Interviewer: The target is a PAAR domain-containing protein from Acinetobacter, with this sequence: MATPYITIGCPTSGGGKVISGNSMFLIDGIPVACVGDKATCPTHKVVATIVSGDPYMQIFGKAAARVNDSLSCGCKLLPQQNLVVQDNGGGSAQSSSASKAR

The starting minibinder is: SPELKKFKVSKKQFKAFMKFIKKLTKAGLKSAEEFIKLARKFNKEQGLPEELHDLQVREAEKKAKHAGNSRSRAMMYMATWANIMLMLANS

Here is the predicted structure of the unmutated complex.
Amino acid sequence: MATPYITIGCPTSGGGKVISGNSMFLIDGIPVACVGDKATCPTHKVVATIVSGDPYMQIFGKAAARVNDSLSCGCKLLPQQNLVVQDNGGGSAQSSSASKAR
Amino acid sequence: SPELKKFKVSKKQFKAFMKFIKKLTKAGLKSAEEFIKLARKFNKEQGLPEELHDLQVREAEKKAKHAGNSRSRAMMYMATWANIMLMLANS
């Protein structure tokens, strides 16, 4: 499976967002973020720096960040969603062995 | 690559390249083949030698085998061109 690259606005595991990127390289009109770019982190109360990326996708010598790459504060970069899928946190049933209500 | 070191890129050529790349990323290229065609025309218009283009393609393909889809391949090509052009403009 292809791992998405990060753009400005992508969420972080610390409840923050990516706030900088390279304006010369756009995905759907939004700048790509690389190692050295910044994200807010409410959990750690800092502006964190992206510290890992794809070594094969270097933009002016800086690796483009991917989903699950790290911030300096220890948080991870998350995918940007156009739609919210609410069922991912719903059921705790393991095997669905008796969940049919009809 | 040591083969690339013999080329030079002027400030004027580099500025033109930056405008070219910005235009292409805004347009959202769908394939590496589309980028290669436009980049060959760009190099020719800027007086950059055909040998440089061939080496740029070769270097980009080394990275592009790690791309997850056609759009990522195109972006790896554009990024590789940008890295090479910056290196040659600073030499």

Designer: Every structure and effect here is computed, with outcomes judged by how a model rates the predicted interface, so nothing is measured.

Interviewer: What does K26H do to the binder?

Designer: Predicted affinity is essentially unchanged. Histidine rests against the target's L26 as lysine does, and the binder's T25 also reaches that leucine. Either side chain seems adequate here, and the starting design remains the incumbent.

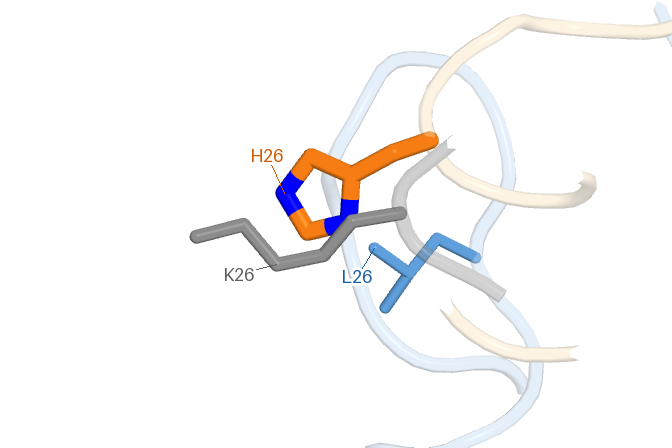
K26H beside target L26, with the old side chain gray, the new one orange and target residues blue. These views use one predicted model apiece and draw its polar contacts as dashes; some don't hold up in repeat predictions, and the text doesn't count them.

Interviewer: And A79E, in the binder's fifth helix?

Designer: Predicted affinity decreases. Alanine only grazes the target's F25, M57, Q58 and I59, whereas glutamate presses against the first three. The binder's T25 also switches its hydrogen bond from the backbone of target M24 to that of L26. A bulkier, charged group probably fits poorly in such greasy surroundings.

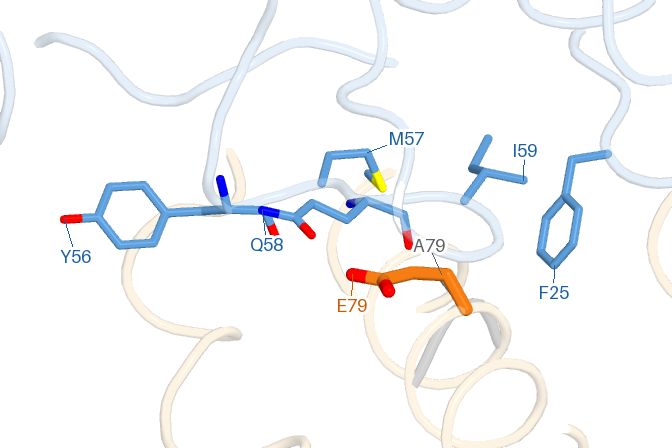
A79E with target F25, Y56, M57, Q58 and I59.

Interviewer: How does K63N compare?

Designer: It ranks about level, so the incumbent stays. Lysine lies against the target's Y56, and the shorter asparagine hardly reaches it. That contact appears dispensable.

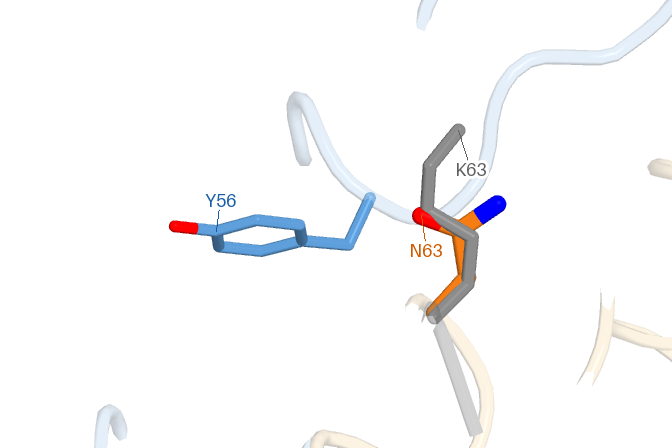
K63N beside target Y56.

Interviewer: What about R71W?

Designer: The design is less likely to bind, by the model. Arginine sits at the edge of contact with the target's D28. Tryptophan instead meets target M1, T3, Y5 and I27, and the binder settles in a different position. Accommodating the ring may disturb the fit, and a positive charge near D28 is gone too.

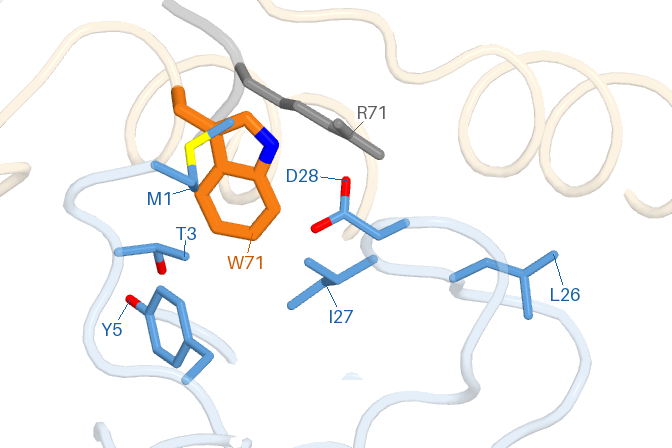
R71W with target M1, T3, Y5, L26, I27 and D28.

Interviewer: What comes of K22R?

Designer: There is no real predicted gain or loss, and the mutation is not kept. Both long, positively charged side chains lean on the target's M24.

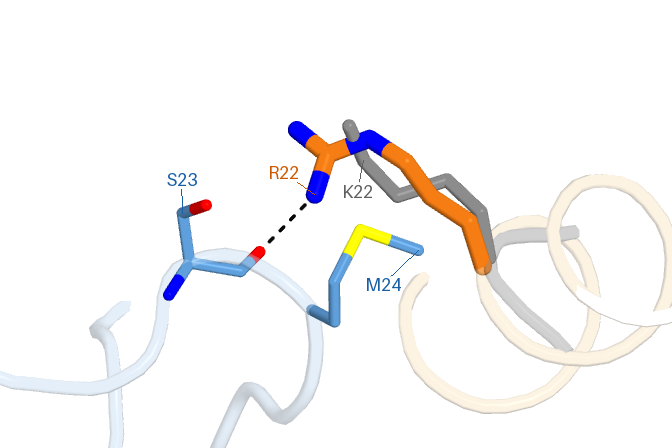
K22R beside target S23 and M24.

Interviewer: And H66L, in the fourth helix?

Designer: That ranks lower. Leucine keeps histidine's contact with the target's Y56, and its backbone hydrogen-bonds to that of target D87. The binder's R71 reaches target V84, while its K63 leaves Y56. Since K63N loosens that same contact without cost, these changes don't readily explain the drop.

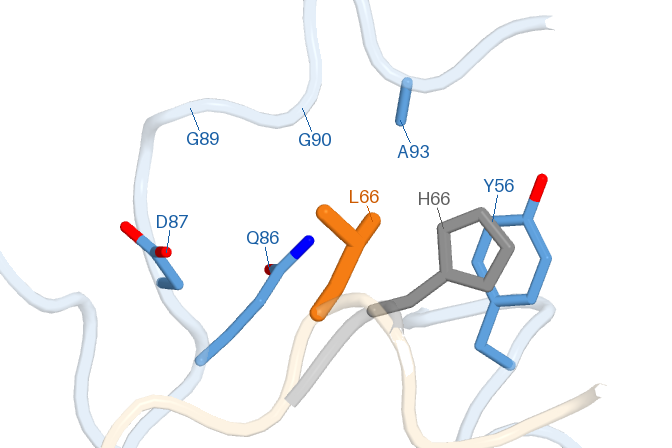
H66L with target Y56, Q86, D87 and nearby residues.

Interviewer: How does A79L fare?

Designer: Predicted affinity is far lower. Leucine bears on the target's F25, M57 and I59, which alanine only skims. Meanwhile the binder's T25 loses its hydrogen bond to target M24, and its K26 and K63 come away from target L26 and Y56. With both glutamate and leucine costly, I infer that space is tight here, even for a hydrophobic residue.

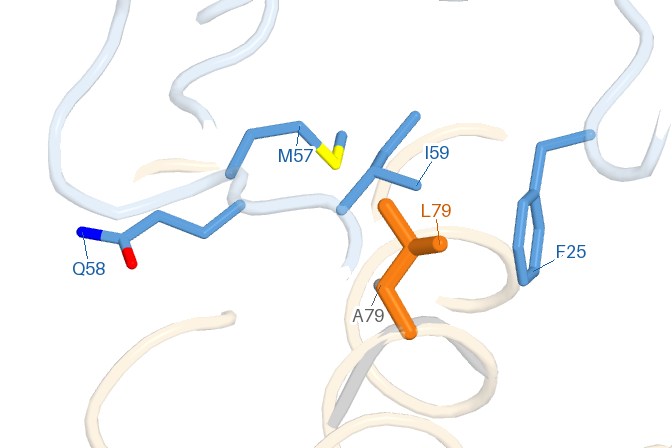
A79L with target F25, M57, Q58 and I59.

Interviewer: What happens with M75E?

Designer: It brings a large predicted loss. Methionine nestles against the target's V32 and M57, but with glutamate the model cannot place the binder reliably, so there are no new contacts to trust. Burying a charge against that nonpolar patch is a plausible cause.

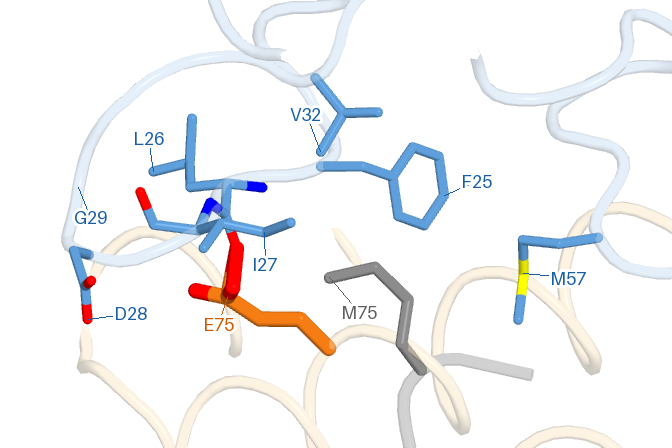
M75E with target F25, V32, M57 and nearby residues.

Interviewer: And M78G?

Designer: Predicted affinity holds about steady, leaving the incumbent in place. Glycine gives up most of methionine's contact with the target's F25. The binder's F14 replaces its M18 against target F60, and its T25 gains contact and a hydrogen bond with target L26. Those adjustments may compensate, or M78 may simply contribute little.

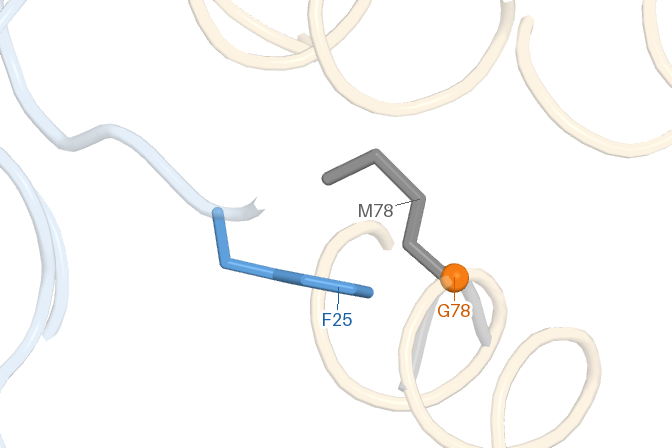
M78G beside target F25.

Interviewer: What does M76D give?

Designer: A predicted loss. Methionine spans the target's Y56 and M57, while aspartate reaches only M57, and the binder's K63 also slips off Y56. A short, charged side chain is probably a poor cover for these two residues.

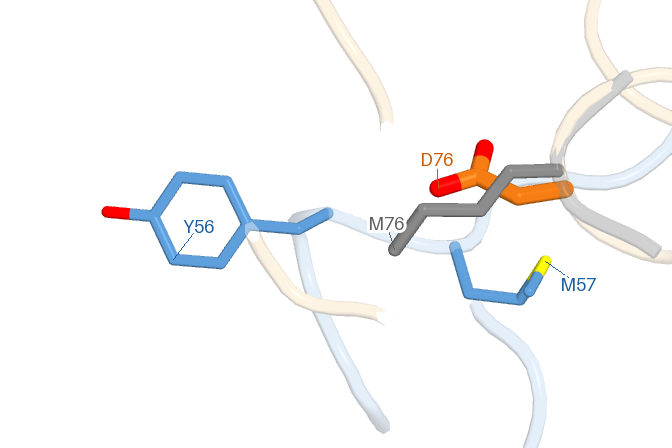
M76D with target Y56 and M57.

Interviewer: How about H66Q?

Designer: Predicted affinity is lower. Like leucine, glutamine retains the contact with target Y56 and has the backbone hydrogen bond to target D87, while the binder's K63 moves away. Since a greasy and a polar replacement both fall short, histidine's flat ring may suit the tyrosine, though the contacts alone don't establish that.

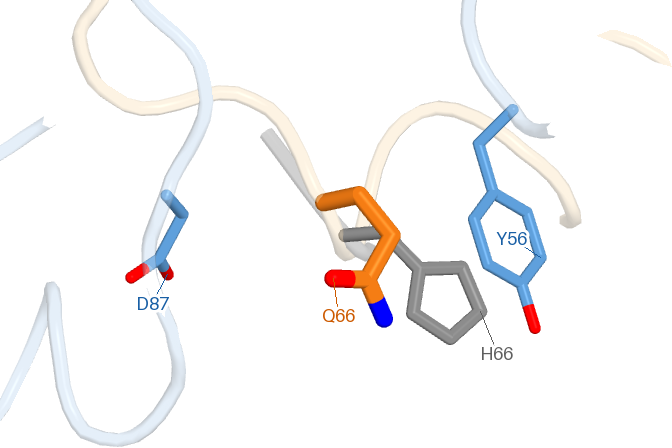
H66Q with target Y56 and D87.

Interviewer: Where does A82L land?

Designer: It ranks below the incumbent, which is still the starting design. Leucine touches the target's F25 and F60, just as alanine does. The added bulk finds no new partner and may crowd those rings.

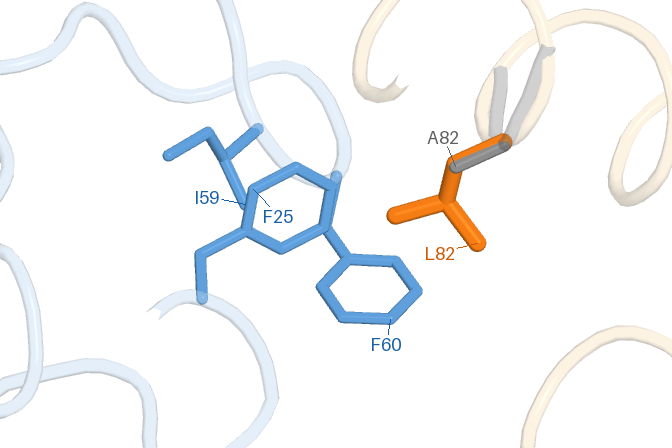
A82L with target F25, I59 and F60.

Interviewer: What about I21F, in the second helix?

Designer: Predicted affinity increases, making this the new incumbent. Isoleucine contacts the target's F25, whereas phenylalanine reaches M24 and I59, and the binder's A82 now meets I59 too. The binder's T25 trades its contact with F25 and its hydrogen bond to M24 for contact with target L26, and its K22 leaves M24. The ring seems to bridge two hydrophobic residues well enough to outweigh those losses.

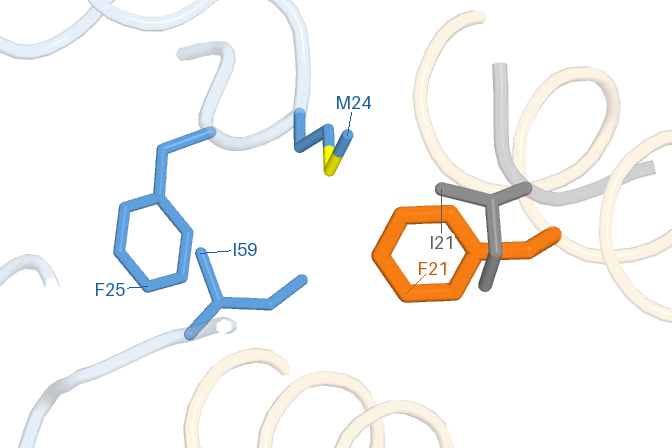
I21F with target M24, F25 and I59.

Interviewer: With F21 in place, what does S72H do?

Designer: The model rates it less likely to bind. Serine hydrogen-bonds to the backbone of the target's V85. Histidine instead lies against target P4 and Y5, hydrogen-bonding to the tyrosine. The binder repositions, and its F21 and A82 both lose target I59. The larger side chain probably pulls the interface out of register.

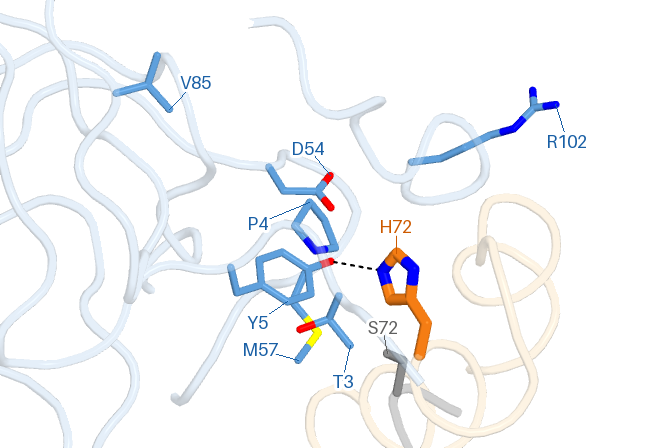
S72H with target P4, Y5, V85 and nearby residues.

Interviewer: And F21Y on that same incumbent?

Designer: This is a predicted gain, and it becomes the incumbent. Tyrosine preserves phenylalanine's contacts with the target's M24 and I59 and adds a hydrogen bond to the M24 backbone. Its hydroxyl is the only chemical difference, so that bond is the likely reason.

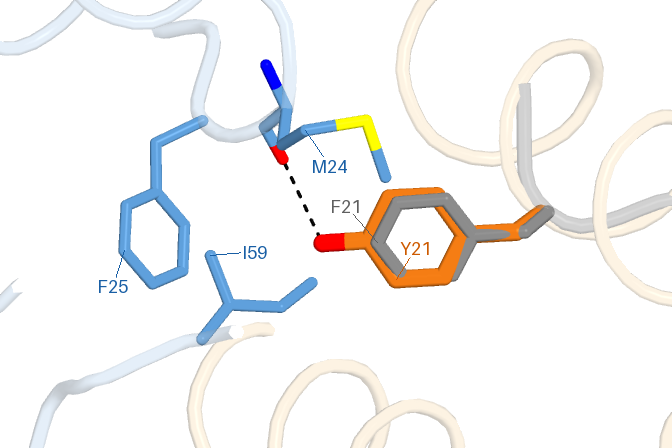
F21Y with target M24, F25 and I59.

Interviewer: What is the effect of A82G?

Designer: Predicted affinity decreases sharply. Alanine sits against the target's I59 and F60, while glycine only brushes F60. The binder's Y21 loses I59 and M24, hydrogen bond included, and moves to target F25 and F60. Removing the methyl may leave a gap and loosen the helix. Given A82L as well, alanine looks like the best-fitting size of those tried.

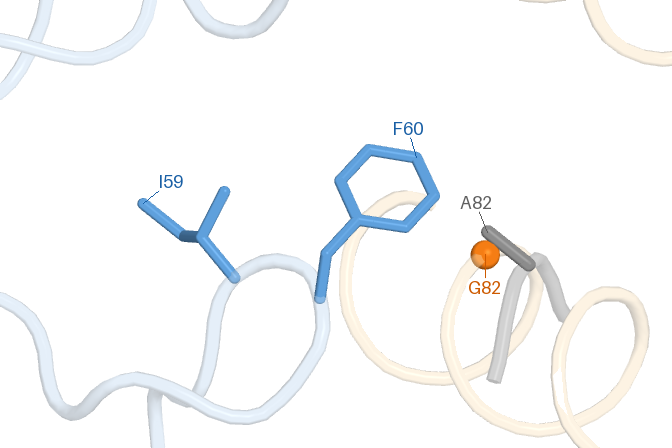
A82G with target I59 and F60.

Interviewer: Which design comes out best overall?

Designer: The one carrying I21Y, reached through phenylalanine. It ranks far above the start, with a confidently predicted interface, and reads: SPELKKFKVSKKQFKAFMKFYKKLTKAGLKSAEEFIKLARKFNKEQGLPEELHDLQVREAEKKAKHAGNSRSRAMMYMATWANIMLMLANS

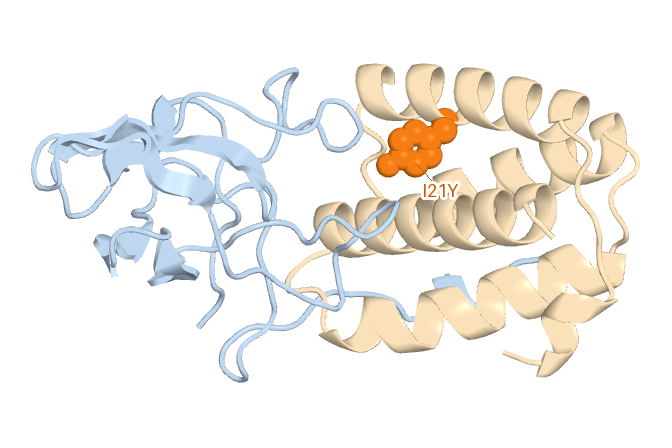
The final complex, with the target pale blue, the binder pale orange and the side chain that differs from the start as orange spheres.

Interviewer: So what does this target want from a binder?

Designer: The predictions favor close-fitting, mostly nonpolar cover for the target's loop residues M24, F25, Y56, M57, I59 and F60. On the binder, that means an aromatic ring at 21, preferably tyrosine with its backbone hydrogen bond, methionines at 75 and 76, and small alanines at 79 and 82. They also favor keeping H66 against target Y56, S72 bonded to the target's V85 backbone, and R71, which forms a salt bridge with target D28 in the final model.

That model also has the binder's M18 and L86 against target F60, its N83 bonded to the target backbone, and its E50 and D54 paired with target R102, though no trial tests these. Binder positions 22, 26, 63 and 78 tolerate the substitutions tried.

The changes to avoid are acidic residues at 75, 76 or 79, extra bulk at 79 or 82, glycine at 82, and large rings at 71 or 72, where new contacts come with a displaced binder and lower predicted affinity.